A surface that mixes carboxylates, arginines and nonpolar side chains poses a chemical problem: a binder must cover the greasy parts without stripping water from charges it cannot pair. Here an antibody Fv faces that problem on a DUF2795 domain-containing protein from Mycobacterium. Every structure and every statement about binding comes from prediction, with no experiment behind it.

Target: MIASTTEGRLRRCLKGLRFPANREDLVAAAIDNGCDQGTVDALRDMAPVTYVNLRQVLASITIVDTPAGDASVLSRDDGDADDTVN

Starting Fv: VH: EVQLVESGGGLVQPGGSLRLSCAASGFTFSKHSMNWVRQAPGKGLEWVSYINPNGVVTYYADSVKGRFTISRDNAKNSLYLQMNSLRAEDTAVYYCARRRRIAVGDYSYSVFAYWGQGTLVTVSS VL: DIVMTQSPLSLPVTPGEPASISCRSSQSVLLRNGNNLLDWYLQKPGQSPQLLIYLASNRASGVPDRFSGSGSGTDFTLKISRVEAEDVGVYYCMQSYNMYTFGQGTRLEIK

Predicted structure:
Amino acid sequence: MIASTTEGRLRRCLKGLRFPANREDLVAAAIDNGCDQGTVDALRDMAPVTYVNLRQVLASITIVDTPAGDASVLSRDDGDADDTVN
Amino acid sequence: EVQLVESGGGLVQPGGSLRLSCAASGFTFSKHSMNWVRQAPGKGLEWVSYINPNGVVTYYADSVKGRFTISRDNAKNSLYLQMNSLRAEDTAVYYCARRRRIAVGDYSYSVFAYWGQGTLVTVSS
Amino acid sequence: DIVMTQSPLSLPVTPGEPASISCRSSQSVLLRNGNNLLDWYLQKPGQSPQLLIYLASNRASGVPDRFSGSGSGTDFTLKISRVEAEDVGVYYCMQSYNMYTFGQGTRLEIK
């Protein structure tokens, strides 16, 4: 599946989050809010930096319904992530 | 098979400019973030720059901010590093690097798994 | 910035003996889920870096079980239980908590 989200979905997934927040805080908040795997994966694909507001997160994350200037779509096609952990 | 091939290194005077290229093959280039990592002769690794899959989001190490520009051309499967105002301390082998996802249960992590062979940049008067 | 400090920087080892490399971060790299965002890489002579250990303690595919990683928060250790000639190279820890920072490297040599 493609690691992507929508703006509305992301806002719900990050409800209650306080900024500044690093990528891992964003992922934790999304998991705690019971968000879909696509949104969690899209957050994990962002650069591991501290985000100062939601606008910065929205600029950094893959959003699906952007027909021109498409944000990159990526998921399982990372391709080589079949390394089974011992 | 994932392949990354850097080119464009060479000898340049301090204050000069150089543009590095990295040709990517064996994967869908436009779906992956890309990085430059450098290694000065006899020294350790230093991450230099990051670019996201669509090329809109970039980050730089403090040591190169304002002098280096990372870019990509997804139609040509190519990554670039424009290096301006070069200094002696920029002398290094420059690697093009891609991260790979590793599944850890239902957790997803990524690591630097794919590296080119590097291209040498020498900044010398 | 998170600074990664390795020790020792040079590590001569007799084959068959153990080796231990320390890595210390200036800030915690521990996630709330218990994972530490710390990886170990080996650069063998004349080669590009290769992954050894990810998330502090997980061996990458194909890495022998004589390699182990441990630690949490700010203090991490890579151990080789019995050094072999093929283990020669420079070992780097790297944090991915806030961008990417490598340690200075530890050069392992056979004496």

Numbering runs sequentially along each chain. Binder residues are marked VH or VL, and all others are the target's. Each round mutates the parent sequence, the best design so far, which initially has no reliable modelled pose.

What happens with VH Y59F in CDR-H2 and VL Y97R in CDR-L3? Neither tyrosine has an assignable contact. Predicted affinity decreases, and the parent sequence stays. The variant also lacks a dependable pose, so contacts cannot explain the drop.

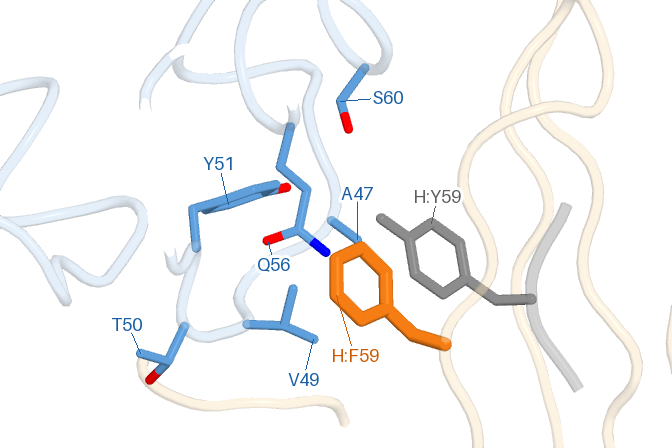
VH Y59F near target Ala47, Val49 and Gln56, with the old side chain gray, the new one orange and target residues blue. In every panel, a dashed line is a polar contact in that particular model; some don't hold up in repeat predictions, and the text doesn't count them.

How about VL S61D in CDR-L2 with VL N98F in CDR-L3? Again, the old residues have no known partners. The pair decreases predicted affinity and is dropped. Adding a charge and a ring leaves the placement uncertain.

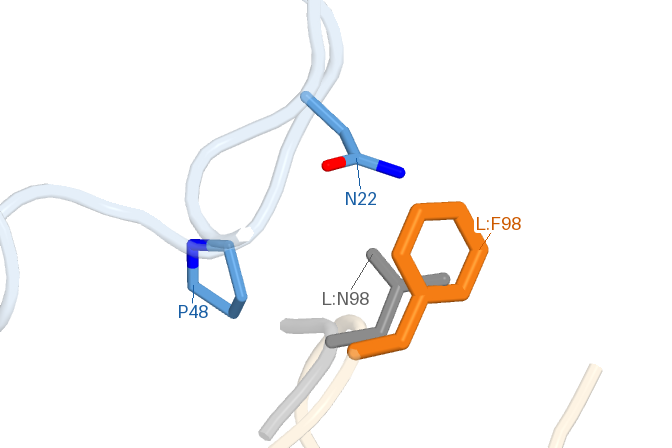
VL N98F near target Asn22 and Pro48, with the old binder overlaid on the new pose.

What does VL Y100L do alone? It replaces a CDR-L3 ring, still without defined contacts, with a branched side chain. Predicted affinity decreases, so the tyrosine stays. No trustworthy pose emerges to show why.

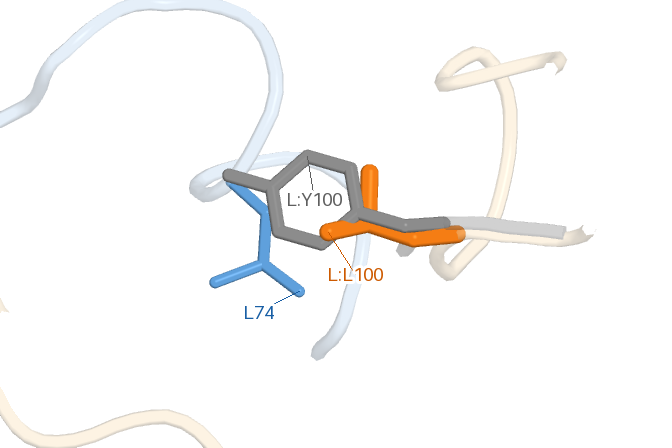
VL Y100L near target Leu74, with the old binder overlaid on the new pose.

What follows from VH Y109F and S110Y? These CDR-H3 neighbours have no established partners. Predicted affinity increases greatly, and both mutations enter the parent sequence. A credible pose appears, with VH Phe109 against Arg44 and VH Tyr110 against Arg44 and Asp45. Aromatic faces suit arginine's flat, charged end, which may anchor the loop, though neither mutation can be credited alone.

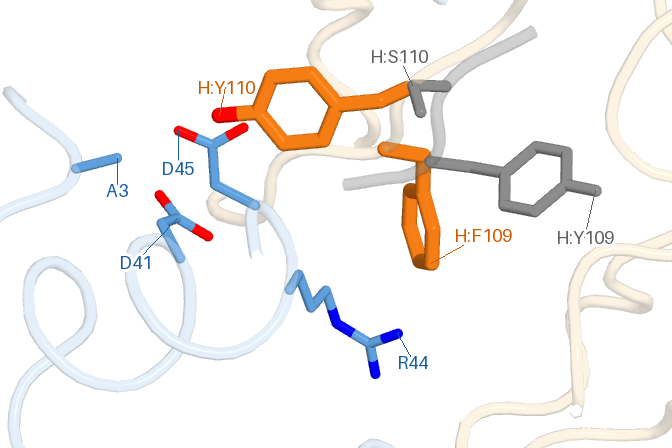
VH Y109F and S110Y beside target Asp41, Arg44 and Asp45.

How do VH K31S and D106R fare? VH Lys31, in CDR-H1, grazes Asp77, while VH Asp106, in CDR-H3, hydrogen-bonds to Gln37 through its backbone. A large decrease in predicted affinity rules the pair out. The pose becomes unreliable, perhaps because reversing a charge disturbs an already arginine-rich loop.

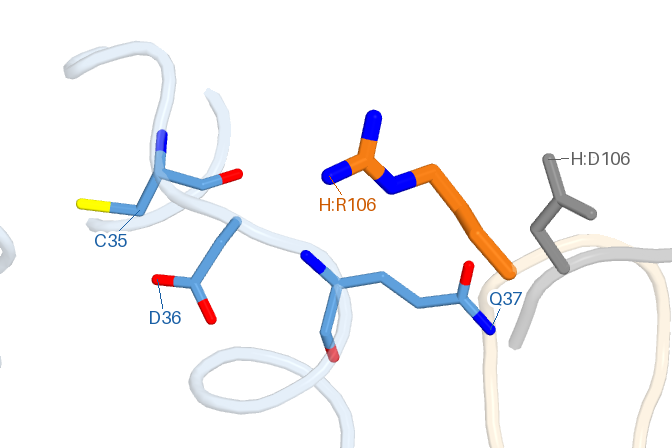
VH D106R overlaid on the earlier pose, near target Asp36 and Gln37.

What about VH Y50S with VH A103S? The CDR-H2 tyrosine rests on Ala47, and the CDR-H3 alanine brushes Asp82 through Val85. Predicted affinity decreases sharply, and both are discarded. No firm pose remains. Losing the ring's packing is a plausible cause, but the two effects are not separated.

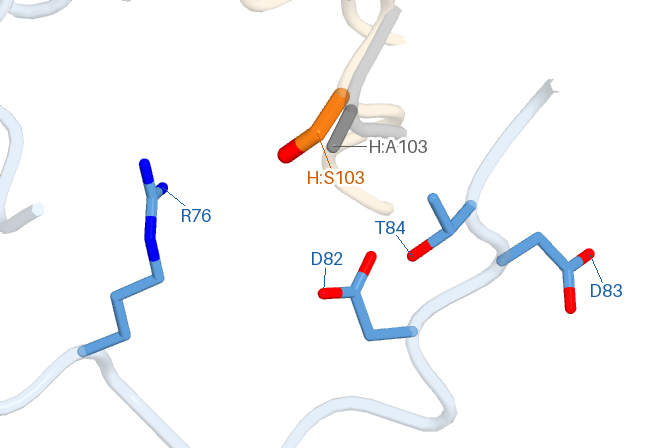
VH A103S overlaid on the earlier pose, near target Asp82, Asp83 and Thr84.

What comes of VH Y59T and R98N? VH Tyr59 covers Ala47 and Val49 and hydrogen-bonds to Gln56; VH Arg98, in CDR-H3, forms a salt bridge with Asp80. Predicted affinity decreases, leaving the parent sequence in place. In a shifted pose, VH Thr59 touches only Val49 and VH Asn98 has no steady partner. New CDR-H2 contacts with Val49, Gln56 and Ala59 apparently cannot repay the losses.

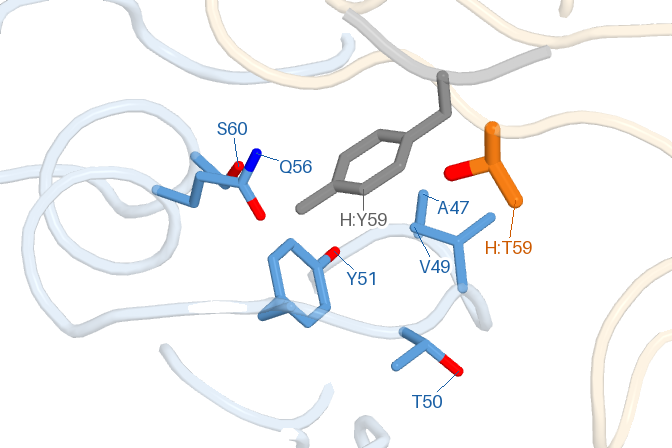
VH Y59T among target Ala47, Val49 and Gln56.

How does the interface respond to VH Y107W and VL S96A? The CDR-H3 tyrosine lies against Val40, and the CDR-L3 serine's backbone bonds to Arg23. Predicted affinity decreases steeply, and neither is kept. The pose is no longer dependable. Tryptophan may be too bulky here, or the serine's polarity may matter.

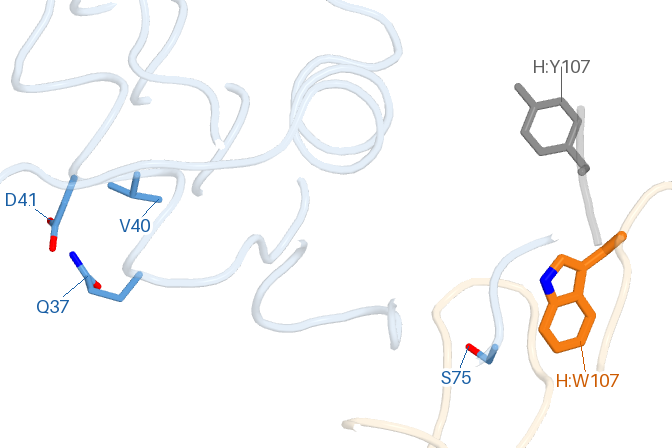
VH Y107W near target Gln37, Val40 and Asp41.

And VL S96I with VL Y100P? Alongside the serine's backbone bond to Arg23, VL Tyr100 packs against Pro48. The decrease in predicted affinity is large, so the parent sequence stands. The model loses its defined pose. Proline removes a ring and constrains the backbone, while isoleucine offers arginine no polar partner; either could be responsible.

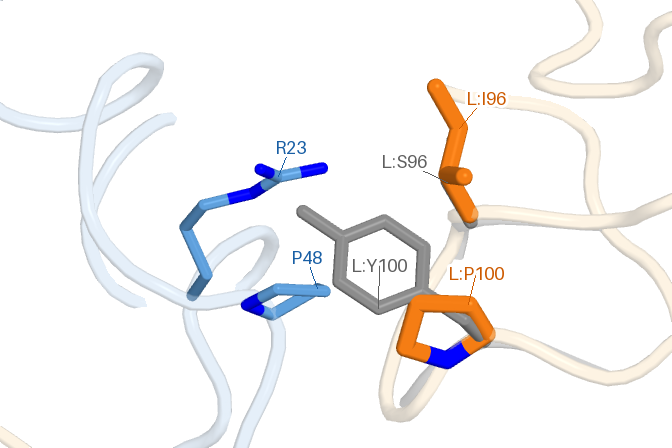
VL S96I and Y100P overlaid on the earlier pose, near target Arg23 and Pro48.

What does VH Y59V do by itself? The tyrosine spans Ala47, Val49 and Gln56. Predicted affinity decreases greatly, and valine is rejected. With no convincing pose left, the likely lesson is that a short side chain lacks the ring's reach. Contacts do not explain why the similarly sized threonine, in its paired round, does less harm.

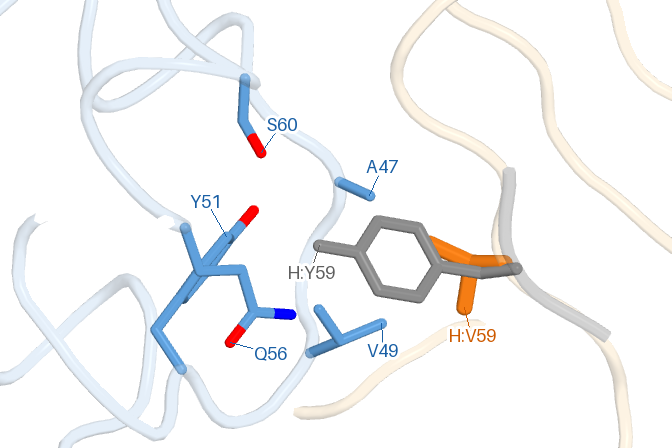
VH Y59V overlaid on the earlier pose, near target Ala47, Val49 and Gln56.

What is the effect of VH R101H and V104Y in CDR-H3? The arginine pairs with Asp82, and the valine touches Val85. Together they decrease predicted affinity heavily and are set aside. The placement turns uncertain. Shorter, mostly neutral histidine probably cannot keep the salt bridge, and tyrosine may crowd its neighbours.

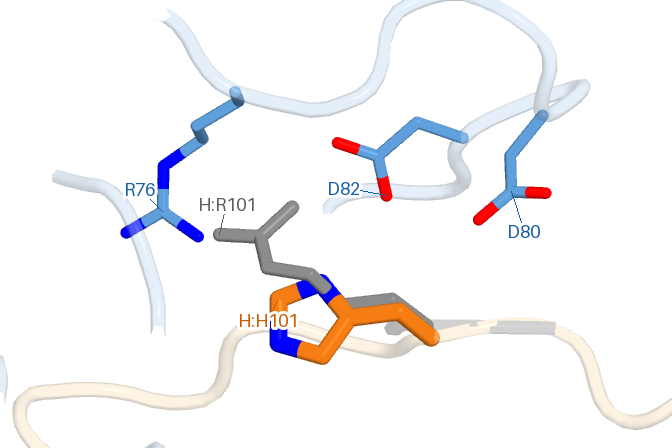
VH R101H overlaid on the earlier pose, near target Arg76, Asp80 and Asp82.

How does VH S108D fare? This CDR-H3 serine sits against Asp41, hydrogen-bonding through both backbone and side chain. Predicted affinity decreases drastically, so serine remains. No reliable pose survives, most likely because the mutation puts two carboxylates side by side.

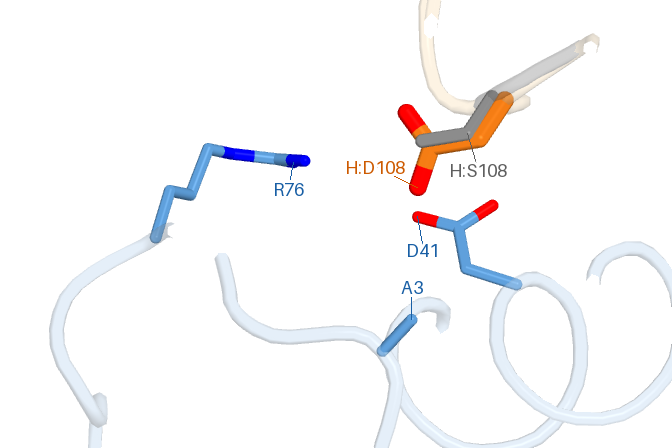
VH S108D overlaid on the earlier pose, beside target Asp41.

What results from VH A103I with VL S96D? The alanine only skims Asp82 through Val85, and the serine makes its backbone bond to Arg23. Predicted affinity increases, and both join the parent sequence. VL Asp96 keeps that bond, adds a salt bridge to Arg23 and packs against Pro48. VH Ile103 merely grazes Asp77, while VH Arg101 gains a salt bridge to Asp41. Charge pairing is the likeliest explanation, although no variant isolates it.

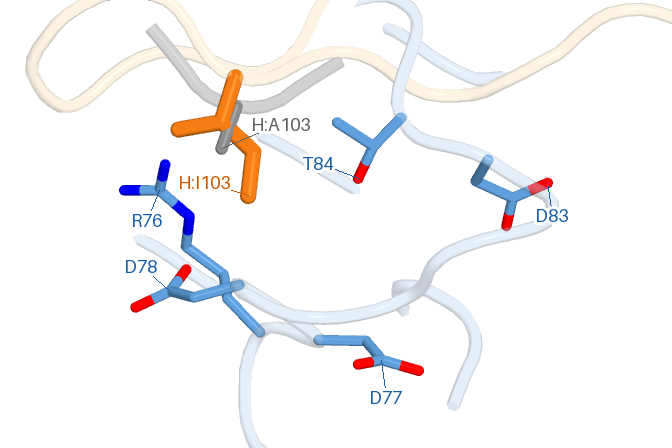
VH A103I near target Asp77, Asp83 and Thr84.

What happens with VL L31V? This CDR-L1 leucine leans on Glu24. The mutation increases predicted affinity and is carried forward. Valine still touches Glu24, VL Arg32 now packs against Ala28 and Ile31, and VH Tyr110 bonds to the backbone of Asp41, though VH Val57 loses touch with Ser60. The smaller side chain may let its neighbours settle closer.

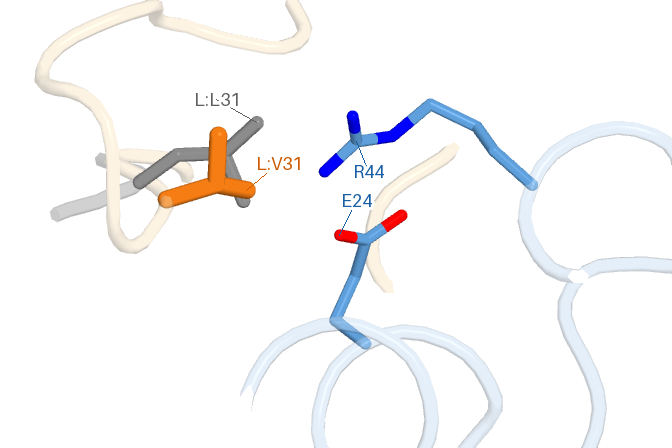
VL L31V near target Glu24 and Arg44.

What about VH S108A and VL M99T? The serine bonds to Asp41, while the CDR-L3 methionine touches Val49 and makes a backbone-to-backbone bond with Pro48. Predicted affinity is essentially unchanged, and the parent sequence is retained. Both backbone bonds persist, as does packing on Asp41, but the hydroxyl bond and Val49 contact go. Those two appear dispensable, unless other shifts, such as VH Tyr114 meeting Asp80, compensate.

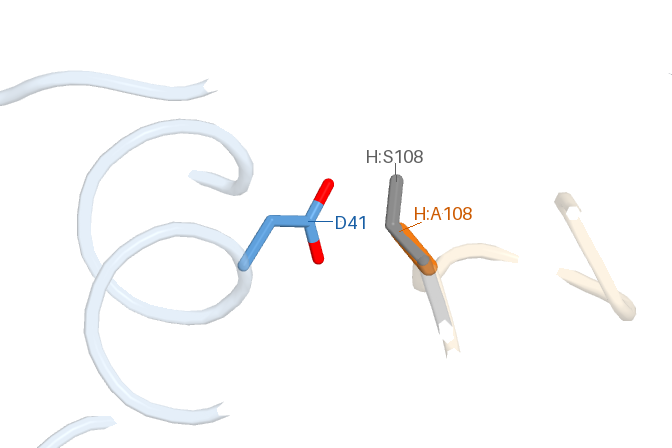
VH S108A beside target Asp41.

How do VH V57S and VL Y54R compare with the parent sequence? The CDR-H2 valine contacts Ala59, and the framework tyrosine contacts Val85. Predicted affinity holds about level, and neither is adopted. VH Ser57 hydrogen-bonds to Ser60 and VL Arg54 pairs with Asp83, seemingly an even trade of packing for polar contacts.

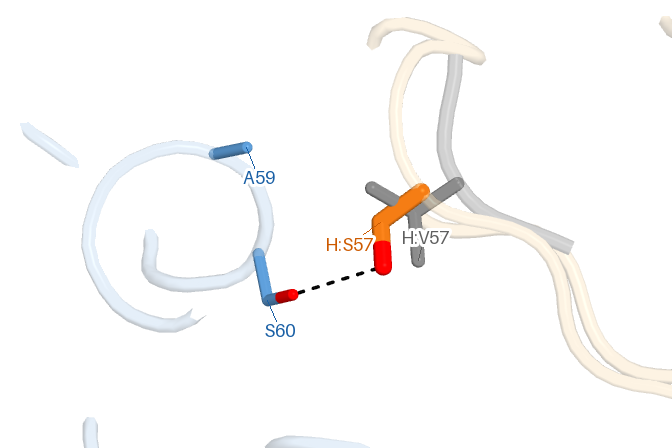
VH V57S beside target Ala59 and Ser60.

The best design carries VH A103I, Y109F and S110Y with VL L31V and S96D. Its predicted affinity is far above that of the start, and its modelled interface is well defined.

Final Fv: VH: EVQLVESGGGLVQPGGSLRLSCAASGFTFSKHSMNWVRQAPGKGLEWVSYINPNGVVTYYADSVKGRFTISRDNAKNSLYLQMNSLRAEDTAVYYCARRRRIIVGDYSFYVFAYWGQGTLVTVSS VL: DIVMTQSPLSLPVTPGEPASISCRSSQSVLVRNGNNLLDWYLQKPGQSPQLLIYLASNRASGVPDRFSGSGSGTDFTLKISRVEAEDVGVYYCMQDYNMYTFGQGTRLEIK

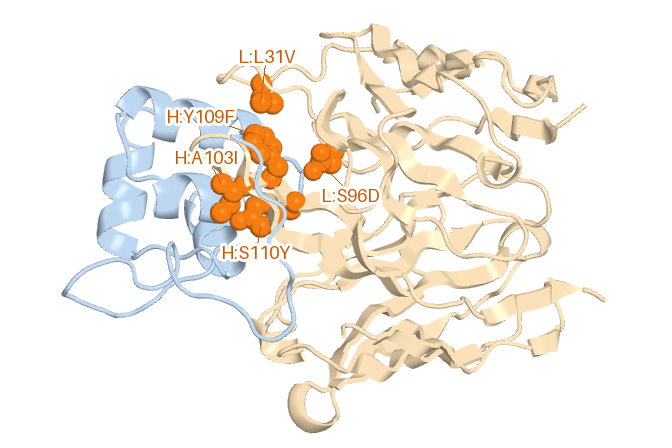
The final complex, with the target pale blue, the binder pale orange and side chains that differ from the start as orange spheres.

The predictions favor aromatic rings at VH 109 and 110 against Arg44 and Asp45, a carboxylate at VL 96 facing Arg23, and a compact valine at VL 31 beside Glu24. They support keeping VH Tyr59 across Ala47, Val49 and Gln56, and a small, uncharged residue at VH 108 beside Asp41. Paired mutations suggest, less firmly, preserving VH Tyr50, VH Tyr107 and VL Tyr100 for packing, and VH Arg98 and Arg101 for the target's aspartates. The changes to avoid, by these predictions, are shortening those rings, giving up those salt bridges and placing a negative charge against Asp41.